Substitutions in a minibinder against an HTH marR-type domain-containing protein

The target is an HTH marR-type domain-containing protein.

Target sequence: MNGVELFLLGRTLMKIGEEAMPTEGIGPQTTSVRTVLVVVTDLREHPETSVGEIAARTGLPQSAVSGAVARLKEAGSIVTETDPRDRRRVLIRHAPEVSARLAHVRASSIEGAIASAAGTDDPEQVAEIVAMLQALARRLSPGDTPAHR

Starting binder sequence: SKEIQERYDDLMELIEDLEKKAATLSPDDRKLWERFIKDLKDLGKTAEKILSFLNSNPGAEKELEDHKFDFKEDLESHKKVAKFLIKNTPPQ

Computed backbone of the complex, before any changes:
């Protein structure tokens, strides 16, 4: 397996993850699914932060981060408050309870997306792929996050 | 959006160029190139959805900044991989 093959596998895995989410892609939504996921993931690593800090860490435009934060706040996933040291800065924290939207993202089943990507209806083949992905996820876990790329 | 349209046109040009070159390659080299071209075409479908949405919603350009950013980043990554693919596949 060369680097191009690995890149294409990564692209396939990203598409499986996006398809497994309960969304219509670009449809009537103003904020991309990917942007929301990136912001949610960053907030797990940085539980009290700001739009500017998220944008700096993730490389997303500030306007995109603001849109995702607004959607997460509207969904009840996060709360915001004005920074007492700088009234132009808004601090972002996790809400005490997980929102229904965020719960749907976390609980979304990947089996349908895997079945489609692999071109199979066989539940045993799908379960085998899930097990391999889980094993890879454990070995490549961010618990020892590689400083790679 | 004029910006996304220009990048979409660049992408279509890249796909066409890679398809022409792939037709001259060995079966083994062509197989990898065809997989990569297919992924470029999937990226093109994403750009088409952005353009279609803007045609239906002319005032929505600012609201799609994250979608535009995602496409631009994906296109830049694919251009880097395309250069590597070409460099590591000898011409015949």
């Amino acid at each position: 397996m060369n680097g191009v093959e690995l890149f294409l596998l990564g692209r396939t895995l990203m598409k499986i993850g996006e398809e497994a989410m309960p969304t219509e892609g670009i449809g009537p939504q103003t904020t991309s699914v990917r942007t929301v996921l990136v912001v949610v993931t960053d907030l797990r690593e940085h539980p009290e932060t700001s739009v500017g800090e998220i944008a700096a860490r993730t490389g997303l435009p500030q306007s995109a981060v603001s849109g995702a934060v607004a959607r997460l706040k509207e969904a009840g996933s996060i709360v915001t408050e004005t920074d007492p040291r700088d009234r132009r800065r808004v601090l972002i924290r996790h809400a005490p309870e997980v929102s229904a939207r965020l719960a749907h993202v976390r609980a979304s089943s990947i089996e349908g997306a895997i079945a489609s990507a692999a071109g199979t209806d066989d539940p045993e083949q799908v379960a085998e792929i899930v097990a391999m992905l889980q094993a890879l996820a454990r070995r490549l876990s961010p618990g020892d996050t590689p400083a790679h790329r | 959006s004029k910006e996304i349209q220009e990048r979409y046109d660049d992408l279509m040009e890249l796909i066409e160029d890679l398809e022409k070159k792939a037709a001259t390659l060995s079966p083994d080299d062509r197989k990898l190139w065809e997989r990569f071209i297919k992924d470029l075409k999937d990226l093109g479908k994403t750009a088409e959805k952005i353009l279609s949405f803007l045609n239906s919603n002319p005032g929505a350009e600012k609201e799609l900044e994250d979608h535009k950013f995602d496409f631009k980043e994906d296109l830049e990554s694919h251009k880097k991989v395309a250069k590597f693919l070409i460099k590591n596949t000898p011409p015949q």

All structures and binding outcomes described here are computed, not measured.

Trial 1. F69E and I86K alter the binder's third helix, where Phe69 rests against target Leu60 and Pro61 and Ile86 has no stable contact. In this binder, the pair is predicted to reduce binding, and the starting design remains the parent sequence. The variant cannot be placed reliably on the target. A carboxylate may suit that nonpolar loop surface poorly, although either substitution could be responsible.

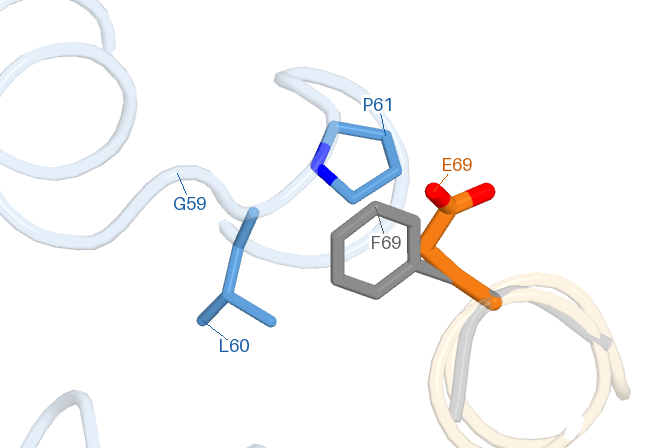
F69E, overlaid on the earlier pose near target Gly59, Leu60 and Pro61, with the old side chain gray, the new one orange and target residues blue. Here and below, any dashes link polar atoms that lie close in one sampled model; the text goes by what most predictions agree on, which may be fewer bonds.

Trial 2. E63D shortens a side chain touching target Thr30, and H78Y replaces one lying against target Phe7 and Arg11. In silico, affinity improves, and the variant becomes the parent sequence. Asp63 makes no lasting contact here, while Tyr78 keeps both partners and adds a hydrogen bond to Arg11. That arginine now also packs against binder Asp74 and parts from binder Asp39. The tyrosine's added reach plausibly explains the gain, though it is not tested alone.

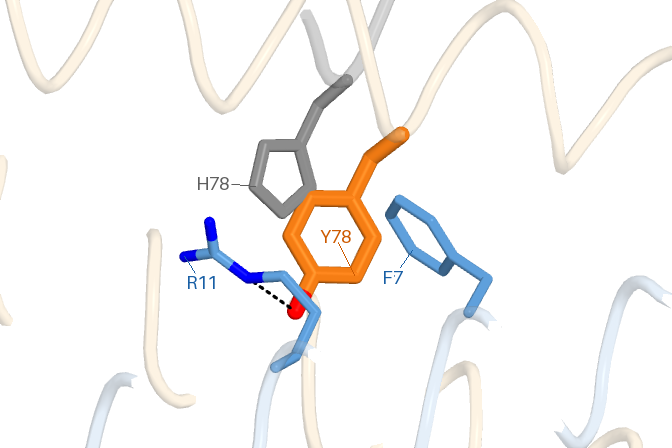
H78Y beside target Phe7 and Arg11.

Trial 3. K49N replaces a lysine in the binder's second helix that has no consistent target contact. It yields a binder predicted to grip the target about as firmly as the parent sequence, and is not retained. Asn49 also stays clear of the target, which probably explains why the lost charge matters little.

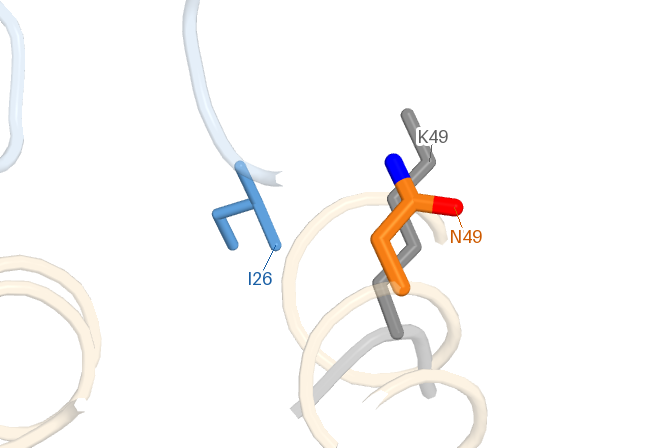
K49N, shown with target Ile26.

Trial 4. D39V is combined with V81I. Binder Asp39 touches target Leu8 and forms a salt bridge with Lys15, while binder Val81 meets target Val4 and Phe7. Carrying both substitutions, the binder is predicted to bind far worse than the parent sequence, which is kept. No dependable bound arrangement emerges. Valine cannot pair with the lysine and isoleucine could crowd its site, but these effects are not separated.

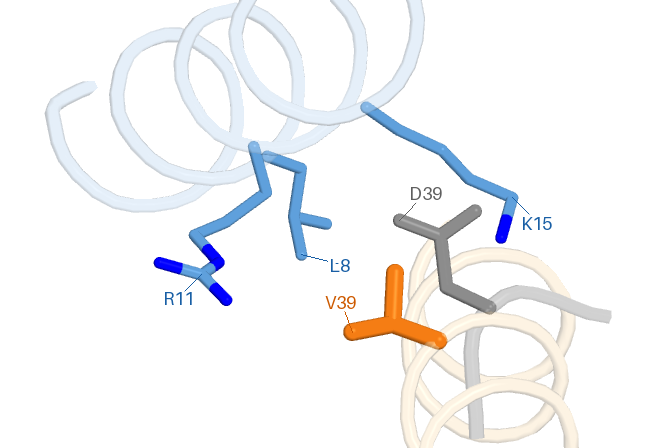
D39V near target Leu8, Arg11 and Lys15.

Trial 5. D70F replaces a third-helix aspartate that hydrogen-bonds to target Ser32 and touches Arg34. The computed effect is a probable improvement, and the substitution enters the parent sequence. Phe70 lies against target Arg34, Thr35, Val38 and Leu60, while binder Asp66 gains a hydrogen bond to Ser32 and contact with Ala64. Burying this largely nonpolar patch under a ring appears to be worth more than the original polar contact.

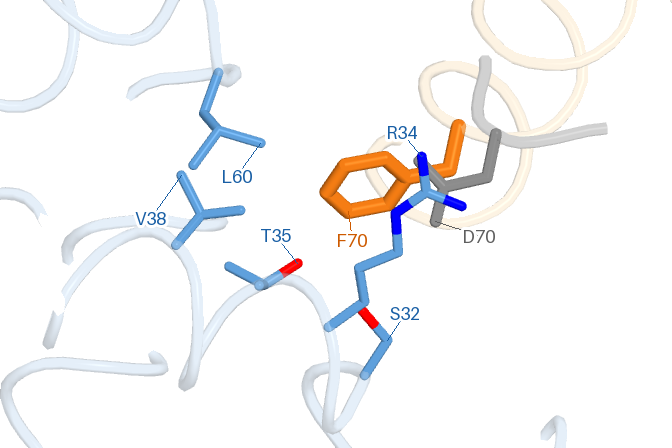
D70F among target Ser32, Arg34, Thr35, Val38 and Leu60.

Trial 6. F84V shrinks a side chain near the end of the binder's third helix that contacts target Val4. In this binder, it is not predicted to alter binding appreciably, so Phe84 stays. Valine still reaches Val4, suggesting that a small nonpolar group suffices.

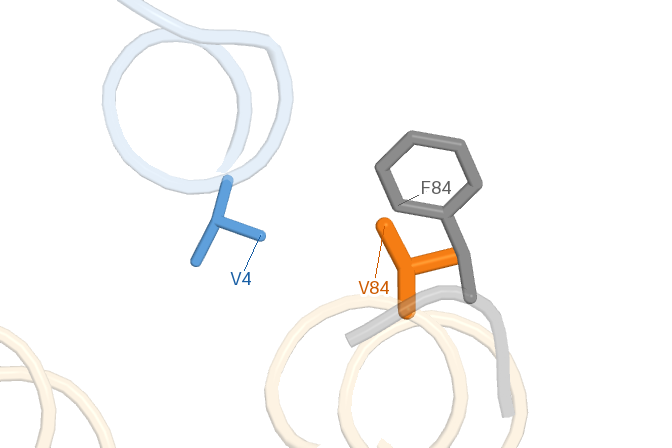
F84V beside target Val4.

Trial 7. H67Y and F69K change binder residues facing target loops: His67 touches Ser32, and Phe69 covers Gly59 and Leu60. In silico, affinity declines sharply relative to the parent sequence, and both are discarded. Tyr67 finds no stable partner, and Lys69 keeps Gly59 but loses Leu60. A poor fit for the larger ring, a charge beside a nonpolar surface, or both may account for the decline.

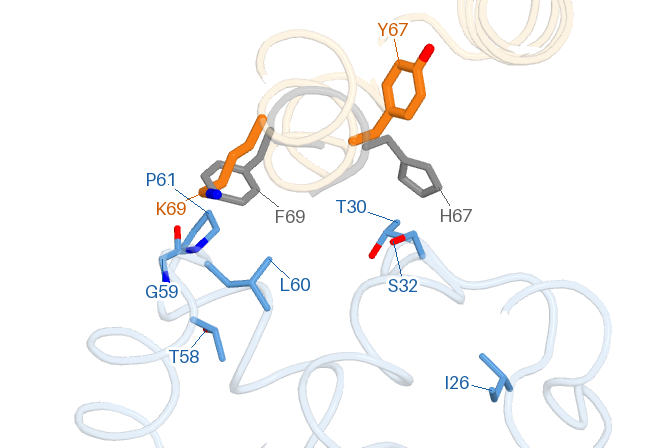
H67Y and F69K near target Thr30, Ser32, Gly59 and Leu60.

Trial 8. L64M replaces a binder leucine without a regular target contact, and F69M replaces the ring on target Gly59 and Leu60. Together they yield a binder predicted to grip more firmly, which becomes the parent sequence. Met64 only grazes target Thr30, and Met69 rests on Leu60. Flexible nonpolar chains may settle more easily against these loops, but the contacts do not clearly explain the gain.

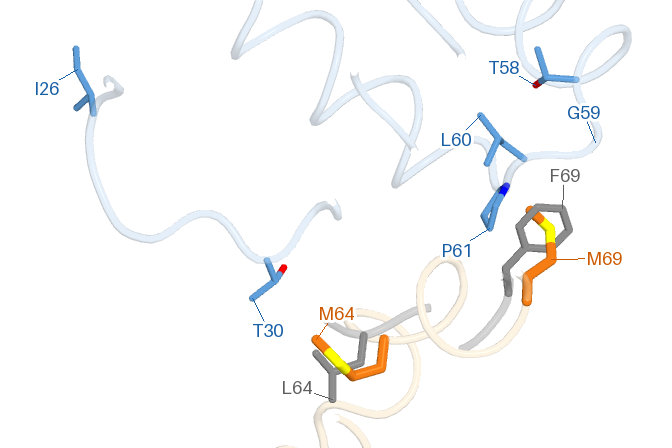
L64M and F69M near target Thr30, Gly59, Leu60 and Pro61.

Trial 9. D66P is paired with Y78M. Binder Asp66 hydrogen-bonds to target Ser32, including its backbone, and to Thr35, and touches Pro61 and Ala64. Binder Tyr78 contacts target Phe7 and hydrogen-bonds to Arg11. Carrying this pair, the binder is expected to bind much worse than the parent sequence, and the pair is dropped. Pro66 touches only target Leu60, Met78 touches only Arg11, and binder Asp74 loses its salt bridge to Arg11. Both sites give up hydrogen bonds, and proline may also distort the helix.

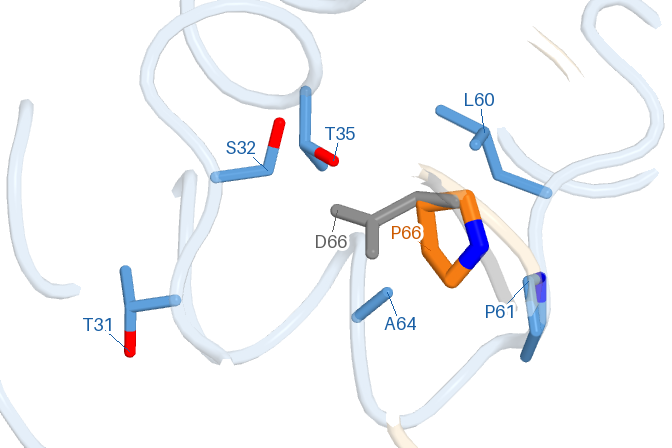
D66P near target Ser32, Thr35, Leu60, Pro61 and Ala64.

Trial 10. F70M replaces the binder ring on target Arg34, Thr35 and Leu60, and F84W enlarges the one on target Val4. The prediction is a probable impairment, and a large one, so the parent sequence stands. Met70 keeps Arg34 and Thr35 but loses Leu60, while Trp84 still meets Val4. Methionine may cover the patch less fully, although the tryptophan's bulk could also contribute.

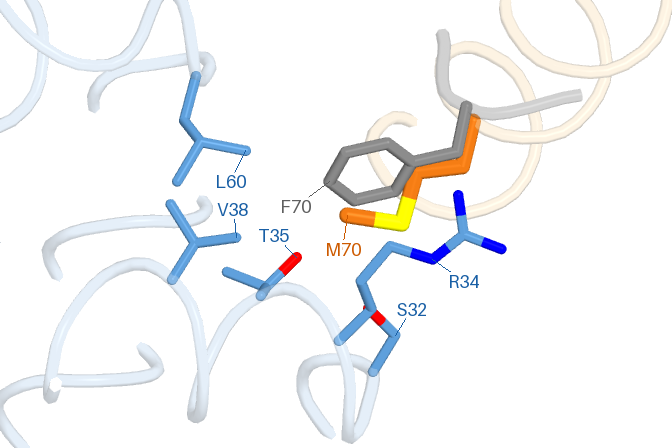
F70M among target Ser32, Arg34, Thr35, Val38 and Leu60.

Trial 11. D39Y and E65Y replace binder acids: Asp39 sits by target Leu8 and pairs with Lys15, and Glu65 touches target Pro61. In this binder, the substitutions are predicted to reduce binding severely and are not kept. The modelled placement is too uncertain to assign contacts. As in trial 4, losing the Lys15 salt bridge is a plausible cause, but a second substitution again prevents attribution.

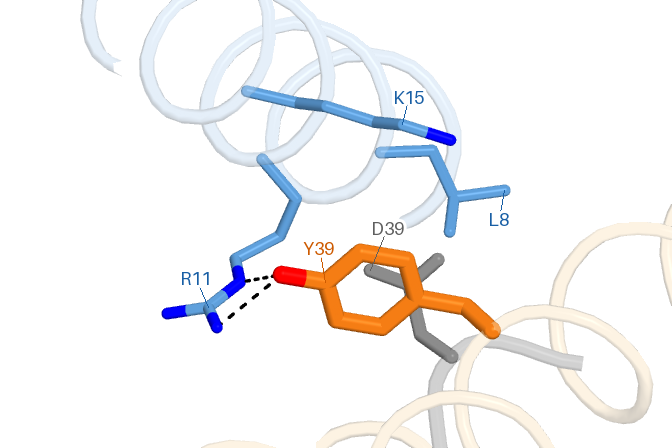
D39Y near target Leu8, Arg11 and Lys15.

Trial 12. D74W replaces a third-helix aspartate that forms salt bridges with target Arg11 and Arg34. In silico, affinity falls far below that of the parent sequence, and Asp74 is retained. No reliable complex is obtained. This lone substitution suggests that the arginines need a compact counter-charge, though lost charge and added bulk cannot be distinguished.

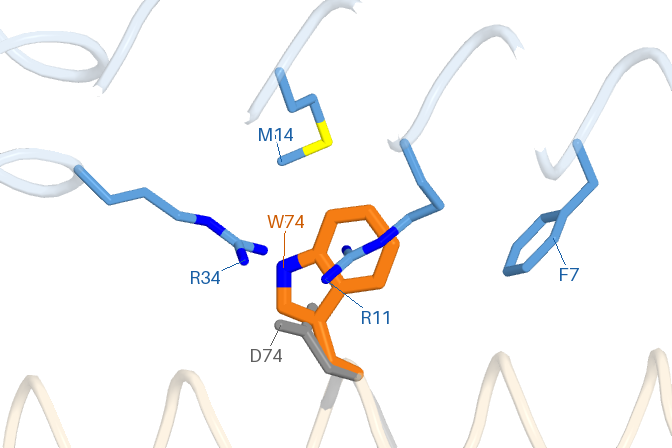
D74W, overlaid on the earlier pose near target Phe7, Arg11, Met14 and Arg34.

Trial 13. M69L and L85F exchange nonpolar binder residues that contact target Leu60 and Val4, respectively. They yield a binder predicted to grip about as firmly as the parent sequence, and neither is adopted. Leu69 only brushes target Gly59 and Leu60, Phe85 stays on Val4, and binder Leu32 gains contact with target Glu5. Both positions seem to accept some variation in nonpolar shape, unless opposing effects cancel.

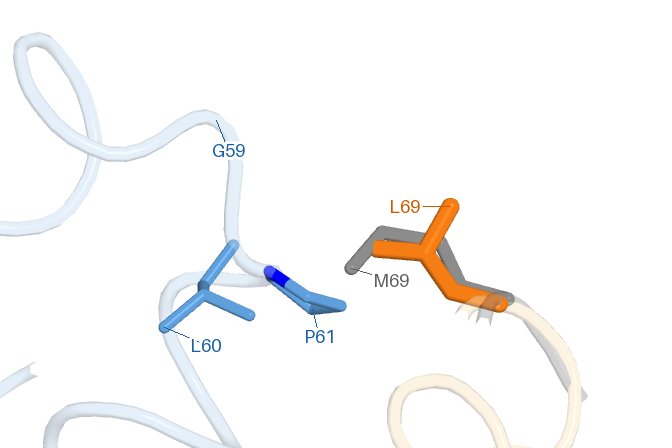
M69L beside target Gly59, Leu60 and Pro61.

Trial 14. D66I alone replaces the binder aspartate that hydrogen-bonds to target Ser32 and Thr35 and touches Pro61 and Ala64. Carrying it, the binder is predicted to bind far worse than the parent sequence, which is unchanged. Ile66 packs against Ser32, Pro61 and Ala64 but cannot make the hydrogen bonds, and binder Phe70 loses target Thr35. Consistent with trial 9, packing apparently cannot replace polar contacts here.

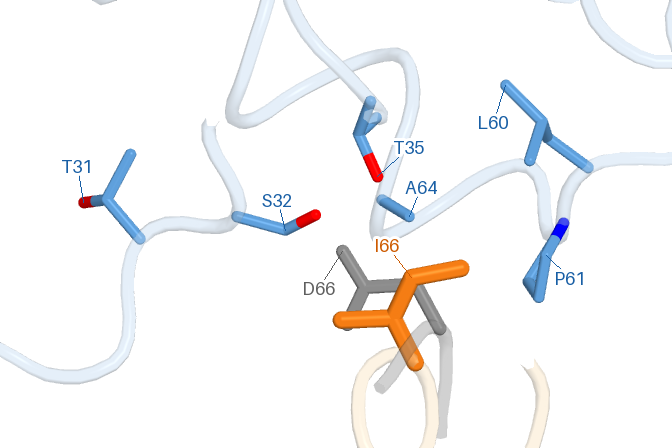
D66I near target Ser32, Thr35, Pro61 and Ala64.

Trial 15. V81A trims the binder side chain lying against target Val4 and Phe7. The computed result is probably neutral, and Val81 stays. Ala81 keeps Phe7 and loses Val4, while binder Phe36 picks up Val4 and binder Leu32 reaches target Glu5. Neighboring residues may compensate for the smaller group.

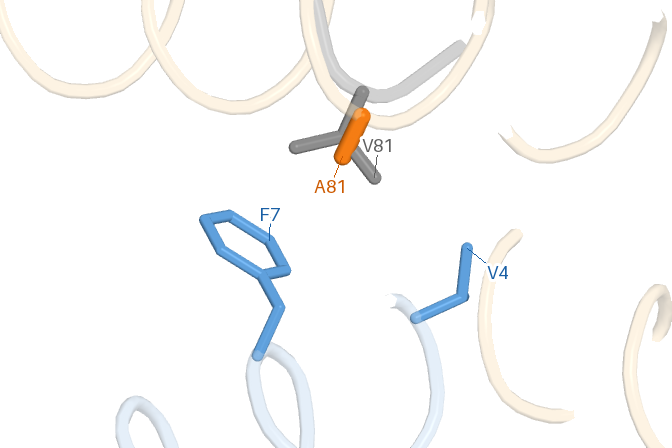
V81A beside target Val4 and Phe7.

Trial 16. S77R and Y78Q replace adjacent binder residues that both touch target Phe7, with Tyr78 also packing against and hydrogen-bonding to Arg11. In this binder, the pair is predicted to reduce binding greatly and is set aside. The variant has no well-supported position on the target. Arg77 brings positive charge toward target Arg11 and Arg34, and Gln78 lacks the aromatic face, so either could be at fault.

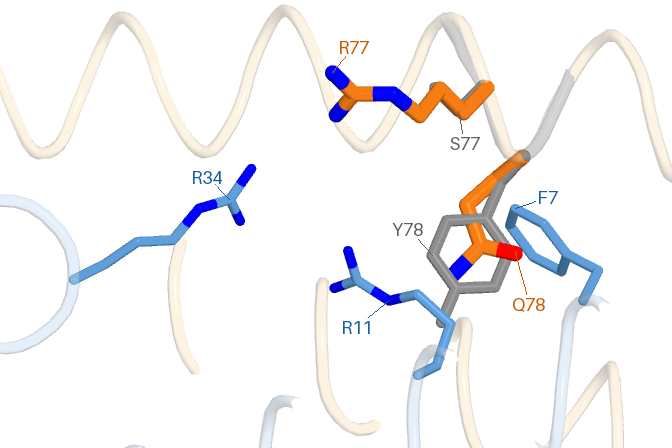
S77R and Y78Q, overlaid on the earlier pose near target Phe7, Arg11 and Arg34.

Trial 17. H67S is combined with F70M. Binder His67 now hydrogen-bonds to the backbone of target Thr30 and Ser32, and binder Phe70 covers target Arg34, Thr35 and Leu60. In silico, affinity declines steeply, and the parent sequence is kept. Ser67 and Met70 make only glancing contacts, and binder Glu65 loses target Pro61. Serine is probably too short for the backbone bonds. Met70 also appears in the decline of trial 10, but is never tested alone.

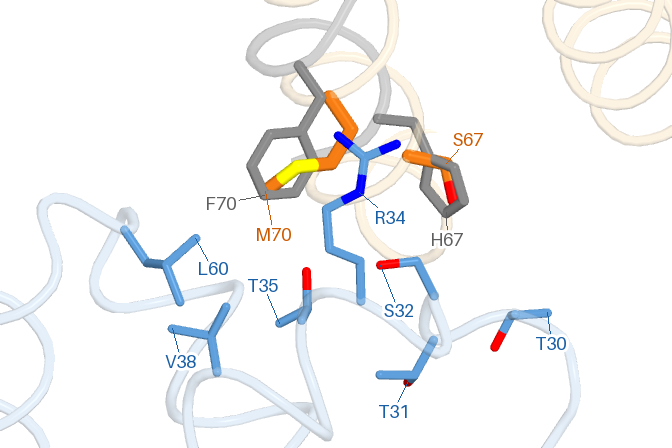
H67S and F70M near target Thr30, Ser32, Arg34, Thr35 and Leu60.

The best design is that of trial 8, carrying E63D, L64M, F69M, D70F and H78Y. It is predicted to bind far better than the starting design, with a confidently modelled interface.

Final binder sequence: SKEIQERYDDLMELIEDLEKKAATLSPDDRKLWERFIKDLKDLGKTAEKILSFLNSNPGAEKDMEDHKMFFKEDLESYKKVAKFLIKNTPPQ

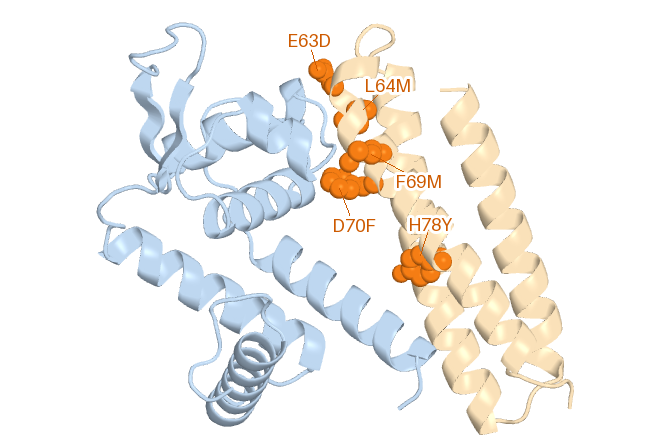
The final complex, with the target pale blue, the binder pale orange and side chains that differ from the start as orange spheres.

The predictions favor a binder whose third helix carries most of the interface. Single substitutions give the clearest evidence, supporting Asp66 for hydrogen bonds to target Ser32 and Thr35, Phe70 for the patch at target Arg34, Thr35 and Leu60, and Asp74 for target Arg11 and Arg34. Paired substitutions point less firmly to Tyr78 against target Phe7 and Arg11, His67 at the target's Thr30 and Ser32 backbone, a nonpolar residue such as Met69 on target Leu60, and an acid at binder position 39, which joins binder Asp42 in pairing with target Lys15.

Around target Val4, binder positions 81, 84 and 85 tolerate some nonpolar alternatives without predicted gain. The predictions argue against hydrophobic replacements for Asp66 or Asp74 and, more tentatively, against losing Asp39 or His67, removing the rings at 70 and 78, or placing a charge at 69 or an arginine at 77.